Client: The target is Nodulation protein L from Bacteroidota.

Target sequence: MTEKEKKESGLWYNPLDSELYAELMRAKKMMRRYNALEPDDREAMSRLLHELCGAVGEGSHILQPFTCDYGYNIFIGKNTFGNHNITMLDSAPIRIGDNVLIGPNVSFYSVSHPIEADMRRMGMERGRPITVGHDVWIGGGCTILPGVTIGDRAIIGAGSVVAHDIPADTIAKGSPAEVTRKIANTPKHLDY

Starting binder: SMTANEAFRAAAEILRQNLGPQQAELALRIVRRILADDDDDDDDDDEISEEDLELIMELVSSF

Predicted complex (target, then binder):
């Protein structure tokens, strides 16, 4: 198997393989261009984000700076907003739904190294997909770990480390993030 | 301590100053969900829990 085939299969792979390294360099060069655009040039930012990512839905926007490994494993729905200094290490797919709010300094790590030092010394990596549902709010400073699913309409408190799945319609916070509350039905109209 | 209405207005002020109108509206819909009582039609002057106030302020201020 090629190293790229291993990576796509969720196996341990060597990221210094020449094909993978070229893909990494392509994304880094595109990220430098993205982060150098004028912040009010929304059309250019949208075009380049579309070229970089696997998919970006209509109305979605990510503020600068933005950092990723490959780009092509990032899939973003419609009307999703990412604040400043977001990192997406997309060795495996990172899928984010519609109407998601992502606070500043949020990191998505789809990649990890082996627990055993011998394998880690060989530079091996493994990817596990991250999935974020629709209408989620991820507070600033959160870290989302490999293989996590965050269900629809979940709210993640600022500064959390999300190490396991978070059910839909819940609030979770902490390190590791734990569910603290179920969110009730659609809120009643408030006079605001 | 703070009522649900006071918390909403504080969050709205911060969000509208820092976000475009579409993003602020999305965020405020979520703030309303946090503030809503599960099973009561209580007065909007009810005090919110310290937990909910902390959550809202952390989300909004980190944003």
């Amino acid at each position: 198997m090629t190293e790229k085939e291993k990576k796509e299969s969720g196996l341990w792979y060597n990221p210094l393989d020449s094909e993978l390294y070229a893909e990494l360099m392509r994304a880094k060069k595109m990220m430098r261009r993205y982060n150098a655009l004028e912040p009010d040039d929304r059309e250019a930012m949208s075009r380049l984000l579309h070229e970089l990512c696997g998919a970006v839905g209509e109305g979605s926007h990510i503020l600068q700076p933005f950092t990723c490994d490959y780009g092509y494993n990032i899939f973003i729905g419609k009307n999703t907003f990412g604040n400043h200094n977001i990192t997406m290490l997309d060795s495996a797919p990172i899928r984010i739904g519609d109407n998601v709010l992502i606070g500043p300094n949020v990191s998505f790590y789809s990649v990890s190294h082996p627990i055993e030092a011998d394998m880690r010394r060989m530079g091996m990596e493994r990817g596990r997909p991250i999935t974020v549902g629709h209408d989620v709010w991820i507070g600033g400073g959160c870290t989302i770990l490999p293989g996590v699913t965050i269900g629809d309409r979940a709210i993640i408190g600022a500064g959390s480390v999300v190490a396991h799945d978070i059910p839909a319609d819940t609030i979770a916070k902490g390190s590791p993030a734990e569910v603290t509350r179920k969110i009730a039905n659609t809120p009643k109209h408030l006079d605001y | 301590s703070m009522t649900a209405n006071e918390a909403f207005r504080a969050a709205a002020e911060i969000l509208r100053q820092n976000l475009g109108p579409q993003q602020a509206e999305l965020a405020l819909r979520i703030v309303r969900r946090i503030l809503a009582d599960d099973d009561d039609d209580d007065d909007d002057d009810d005090e919110i829990s310290e937990e909910d106030l902390e959550l809202i302020m952390e989300l909004v201020s980190s944003f």

Consultant: All structures and outcomes here are computed predictions of binding, not measurements.

Client: What does I34V do to the binder?

Consultant: The modelled interface deteriorates. I34, in helix 2, rests against target I155, and its backbone hydrogen-bonds to target R181. With valine the binder has no reliable placement, suggesting that the shorter branch fills this hydrophobic spot poorly. The starting design remains the current lead.

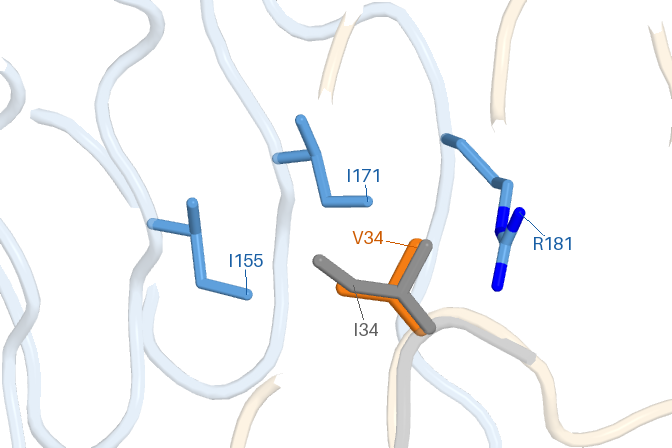
I34V beside target I155, I171 and R181, with the old side chain gray, the new one orange and target residues blue. In every panel, a dashed line is a polar contact in that particular model; some don't hold up in repeat predictions, and the text doesn't count them.

Client: How about F8K/I30T/E58M?

Consultant: The predicted effect is strongly negative, so we drop it. F8 in helix 1 meets target Y192, I30 lies over target W137 and I155, and E58 in helix 3 grazes target A158. No convincing complex emerges afterward. Making two hydrophobic contacts polar is a plausible cause, though no substitution is isolated.

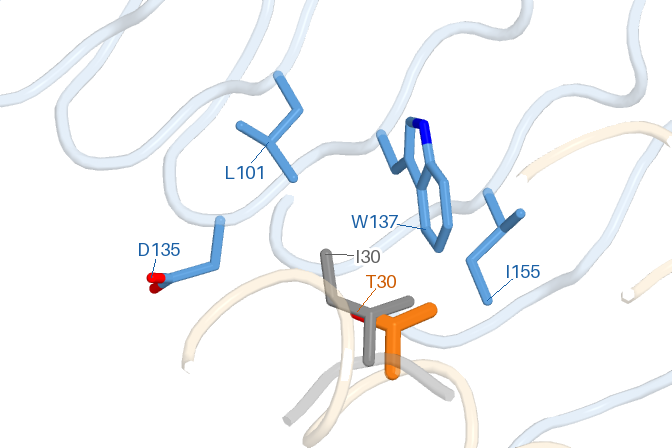
I30T with target L101, D135, W137 and I155.

Client: And F8M/R33Q/E54G?

Consultant: It is predicted to be highly deleterious, leaving the binding mode uncertain and the current lead unchanged. Glutamine cannot keep R33's salt bridge to target D169, and methionine removes the ring facing target Y192. E54 only brushes target K173, but glycine could loosen helix 3. Any of these may contribute.

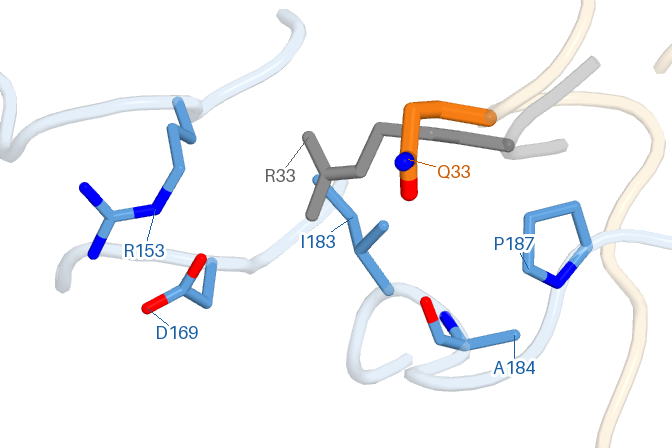
R33Q with target R153, D169, I183, A184 and P187.

Client: What about D52L, in helix 3?

Consultant: It is predicted to be neutral and is not kept. D52's salt bridge to target R181 becomes a nonpolar contact, and the binder's I34 loses its backbone bond to that arginine. Binder E51 picks up the salt bridge and R33 gains a bond to the backbone of target A184, which may compensate.

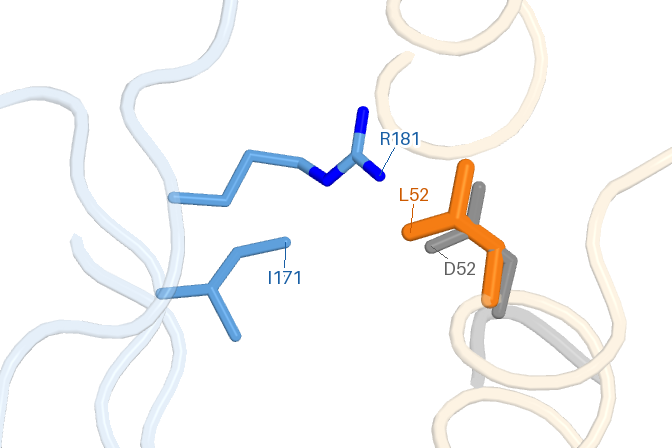
D52L with target I171 and R181.

Client: What happens with A4N/L26V/I34M?

Consultant: The modelled interface deteriorates, and we discard the set. Beforehand, A4 skims target Y192, L26 sits against target N99 and L101, and I34 meets target I155. The variant has no dependable docking, so I can only suspect that reshaping helix 2's hydrophobic face spoils the fit.

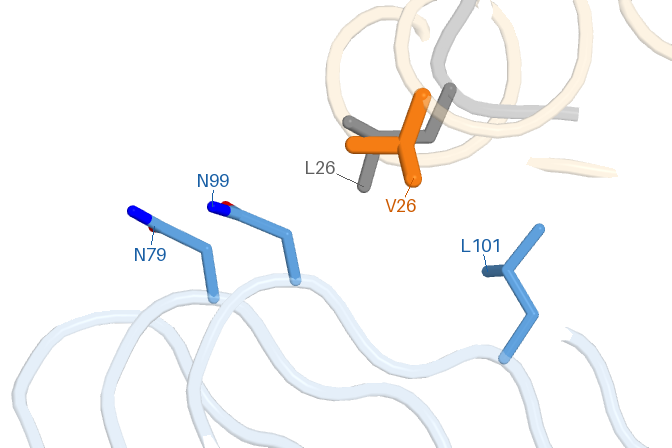
L26V with target N79, N99 and L101.

Client: What does Q23F do?

Consultant: The modelled interface improves, making this the current lead. From helix 2, glutamine touches only target F81, whereas phenylalanine also reaches target H61, N79 and T80. A broad ring appears to suit this partly aromatic loop surface. Next door, binder Q22 gains a hydrogen bond to the backbone of target G59.

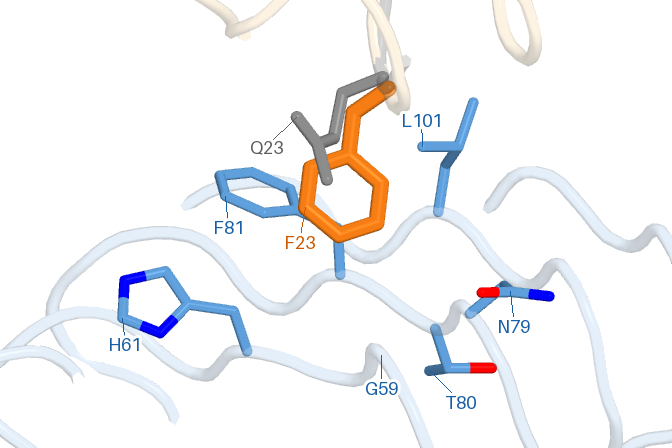
Q23F with target G59, H61, N79, T80, F81 and L101.

Client: How does Q22T/D37I/S62P fare?

Consultant: The predicted effect is severely negative, and we leave it behind. Threonine loses Q22's hydrogen bonds to target G59 and N79, and isoleucine loses D37's salt bridge to target R181. Proline trades S62's bond to the backbone of target G140 for contact with target P104, while binder F63 loses its hold on target N83, L101 and I102. These polar anchors probably matter collectively.

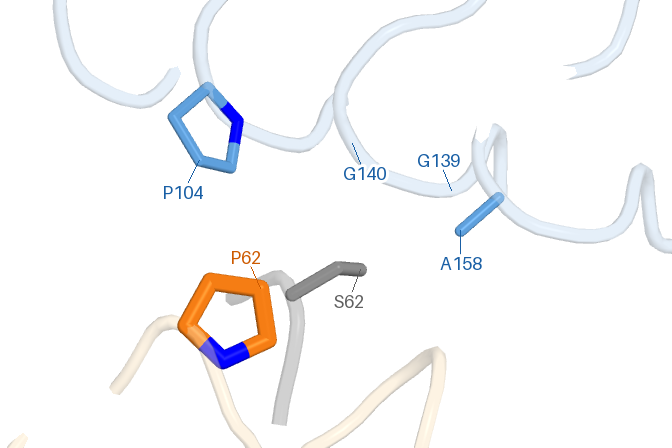
S62P with target P104, G139, G140 and A158.

Client: And A36K, late in helix 2?

Consultant: The modelled interface is essentially unchanged, so alanine stays. Lysine touches target L190 instead of P187, which binder R33 now meets. Contacts seem to be reshuffled with no net gain.

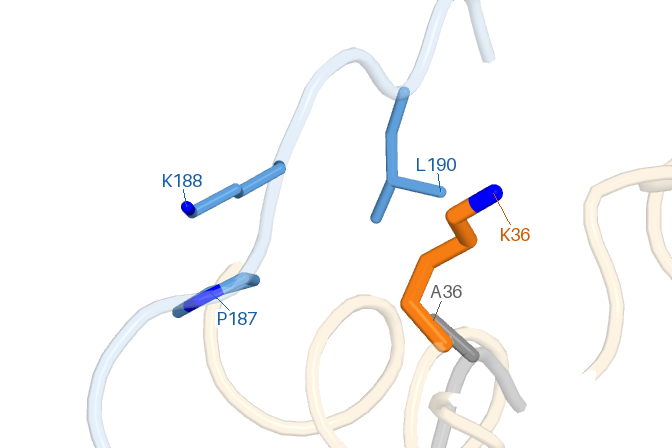
A36K with target P187, K188 and L190.

Client: What about A27I?

Consultant: The modelled interface deteriorates sharply, and the substitution is rejected. A27 sits against target W137, and with isoleucine no trustworthy arrangement appears. There is probably too little room between helix 2 and the tryptophan for a branched side chain.

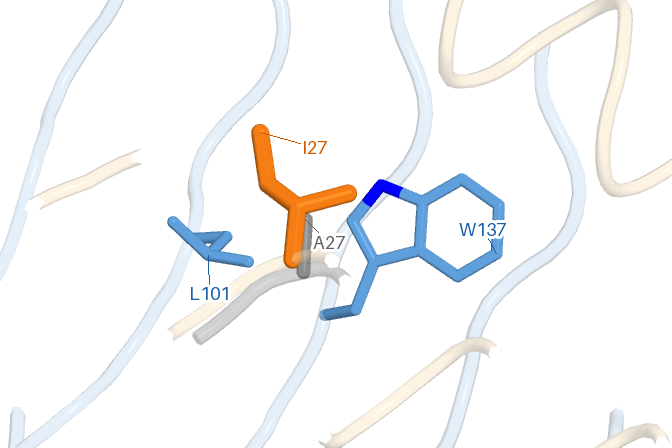
A27I with target L101 and W137.

Client: What does F63M do at the binder's C-terminus?

Consultant: It is predicted to be beneficial and joins the current lead. Methionine keeps contact with target F81, G103 and W137, plus the backbone bond to target N83, but gives up target L101 and I102. Binder F23 also leaves target N79. The contacts do not explain the gain, though a flexible side chain may settle more easily here.

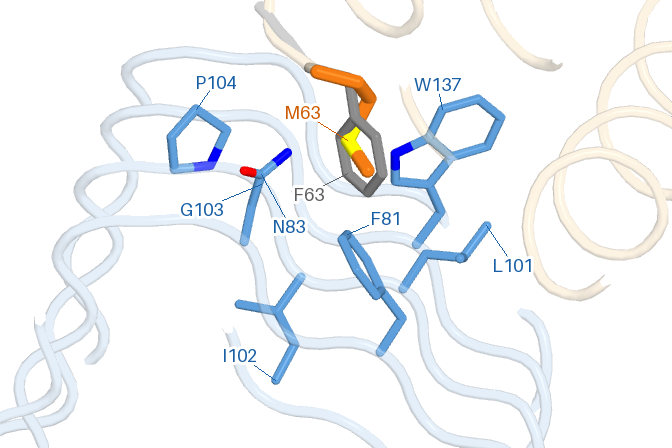
F63M with target F81, N83, L101, I102, G103, P104 and W137.

Client: How about D37S/D39H/L55F?

Consultant: The predicted effect is positive, and all three carry forward. In helix 3, L55 meets only target I171, while phenylalanine spreads across target I155, G157, I171 and K173. Serine keeps D37's contact with target I183 but loses its salt bridge to target R181 and bond to target A184. Loop position 39 makes no lasting contact either way, and binder E58 and L59 shed contacts. The ring's wider coverage may outweigh these losses, but this step cannot assign credit.

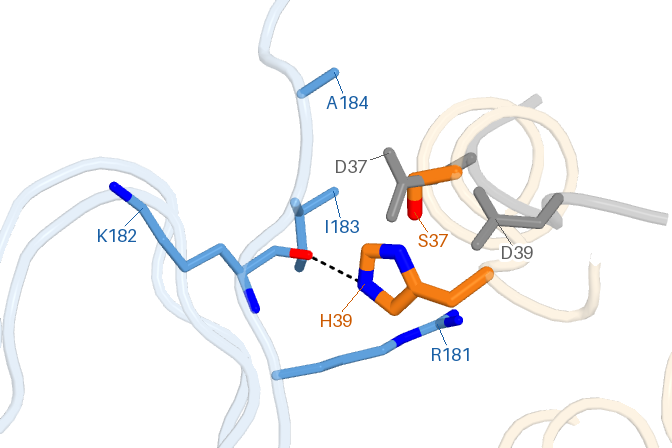
D37S and D39H with target R181, K182, I183 and A184.

Client: And F23M?

Consultant: It is predicted to be deleterious, so phenylalanine stays. Methionine holds target F81 and adds L101, but abandons target H61 and T80, and binder Q22 loses its bond to target G59. Ring shape seems to matter beyond hydrophobicity alone.

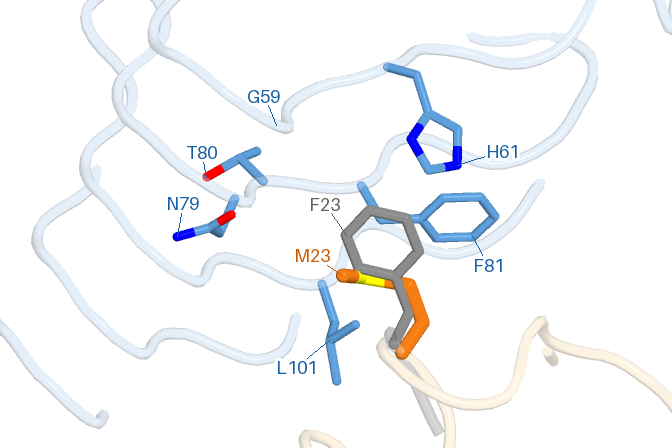
F23M with target G59, H61, N79, T80, F81 and L101.

Client: What happens with N5Y/F23L/A36Y?

Consultant: The modelled interface deteriorates, and the current lead stands. Y5 touches target Y192 as asparagine does, and Y36 keeps target L190 while adding a hydrogen bond to Y192. However, L23 retains only target F81, and binder Q22 loses its bonds to target G59 and N79. The resemblance to F23M points toward the missing ring, without proving it.

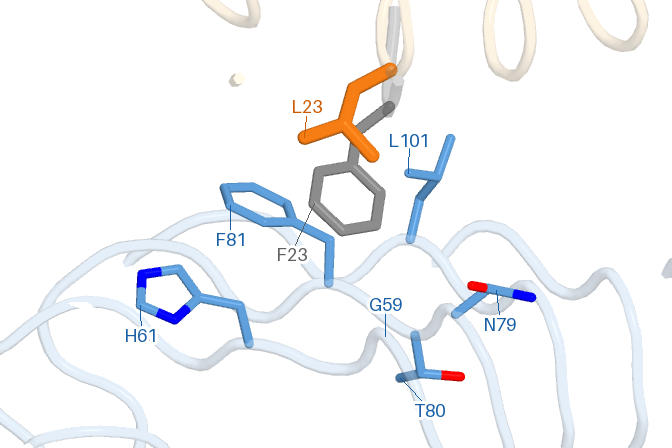
F23L with target G59, H61, N79, T80, F81 and L101.

Client: What about D52N?

Consultant: The predicted effect is negligible, and we keep aspartate. The salt bridge to target R181 becomes a hydrogen bond, while binder I34 and S37 lose their links to target R181 and I183. Since leucine is also tolerated, charge at position 52 looks dispensable.

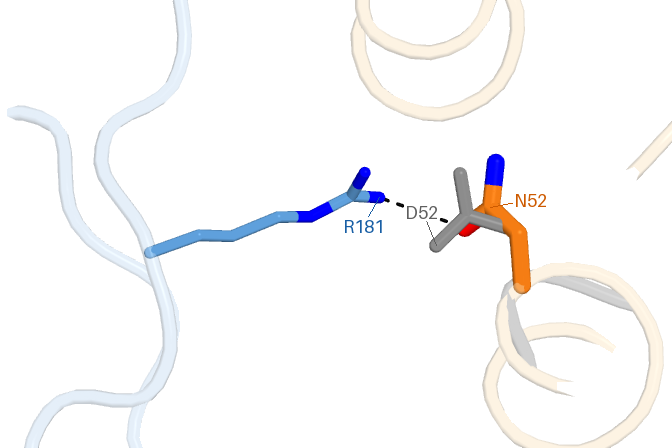
D52N with target R181.

Client: How does Q22K fare?

Consultant: It is predicted to be neutral and is not adopted. Lysine preserves the hydrogen bonds to target G59 and N79, and leans against the latter. A long hydrogen-bond donor seems sufficient, charged or not.

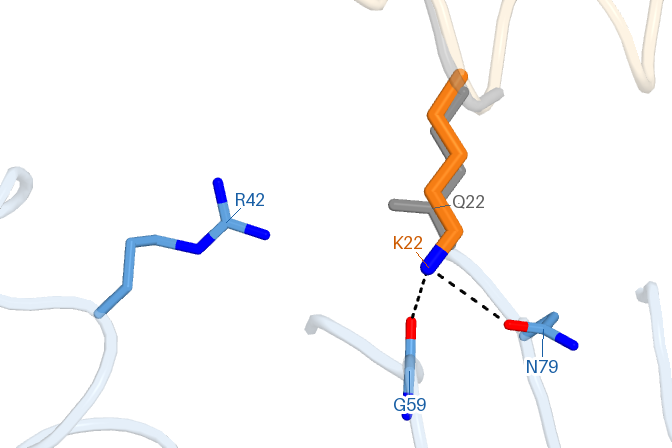
Q22K with target R42, G59 and N79.

Client: And F55W?

Consultant: The predicted effect is negative, so F55 remains. Tryptophan still meets target I155, I171 and K173 but loses G157. Binder I34 and S37 lose their links to target R181 and I183, although D38 gains a salt bridge to R181. Those losses also accompany the neutral D52N, so a poorer fit of the larger ring is the likelier cause.

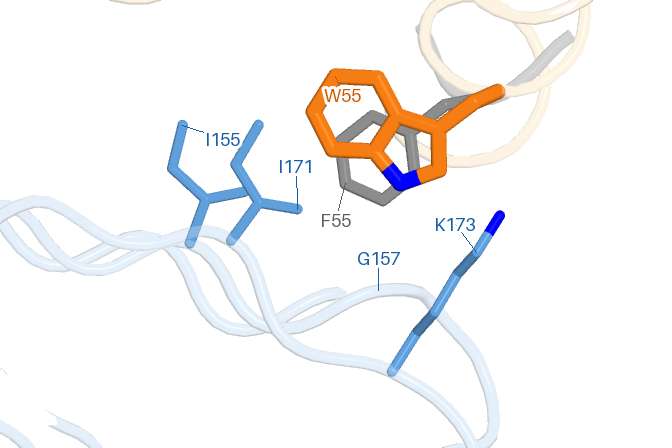
F55W with target I155, G157, I171 and K173.

Client: What does L19F/V31L/R33Y do?

Consultant: The modelled interface deteriorates greatly, and none of it is kept. Positions 19 and 31 still touch target F81 and W137, respectively. Tyrosine, though, shifts to target N185, T186 and P187, giving up R33's salt bridge to target D169 and bond to target A184. Binder L15 also leaves target W137. Losing the arginine is a reasonable suspect, but crowding from the other two substitutions could contribute.

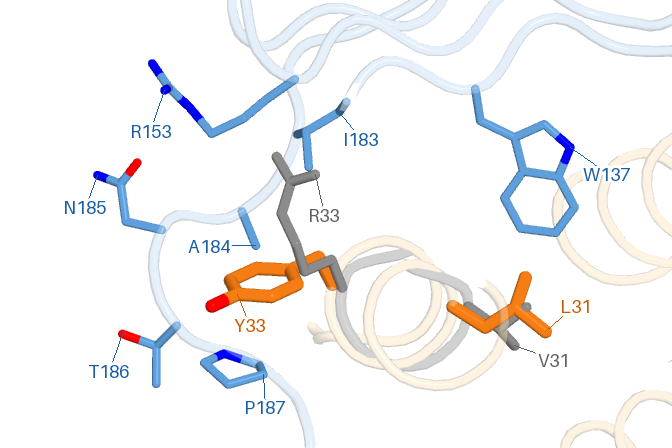
R33Y and V31L with target W137, R153, I183, A184, N185, T186 and P187.

Client: Which design comes out best overall?

Consultant: The one carrying Q23F/D37S/D39H/L55F/F63M. Its modelled interface is confidently placed and far better than the starting one.

Final binder: SMTANEAFRAAAEILRQNLGPQFAELALRIVRRILASDHDDDDDDDEISEEDLEFIMELVSSM

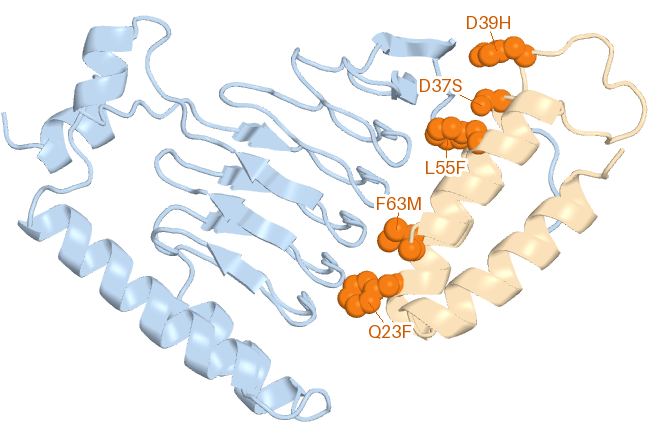
The final complex, with the target pale blue, the binder pale orange and side chains that differ from the start as orange spheres.

Client: What does this target want from a binder?

Consultant: The predictions favor a closely fitted hydrophobic face over target F81, L101, W137, I155 and I171. On the binder, that means phenylalanine at 23, a small alanine at 27, isoleucine at 34 and methionine at 63. Phenylalanine also beats tryptophan at 55.

With less certainty, since they change only in combinations, the predictions favor hydrophobic residues at 8, 26 and 30, arginine at 33 for target D169, and serine at 62 for target G140. Position 22 accepts glutamine or lysine as a donor to target G59 and N79, while 36 and 52 show some tolerance.

They disfavor bulk at 27, shortening 34, enlarging the ring at 55, removing the ring at 23, and stripping several polar anchors at once.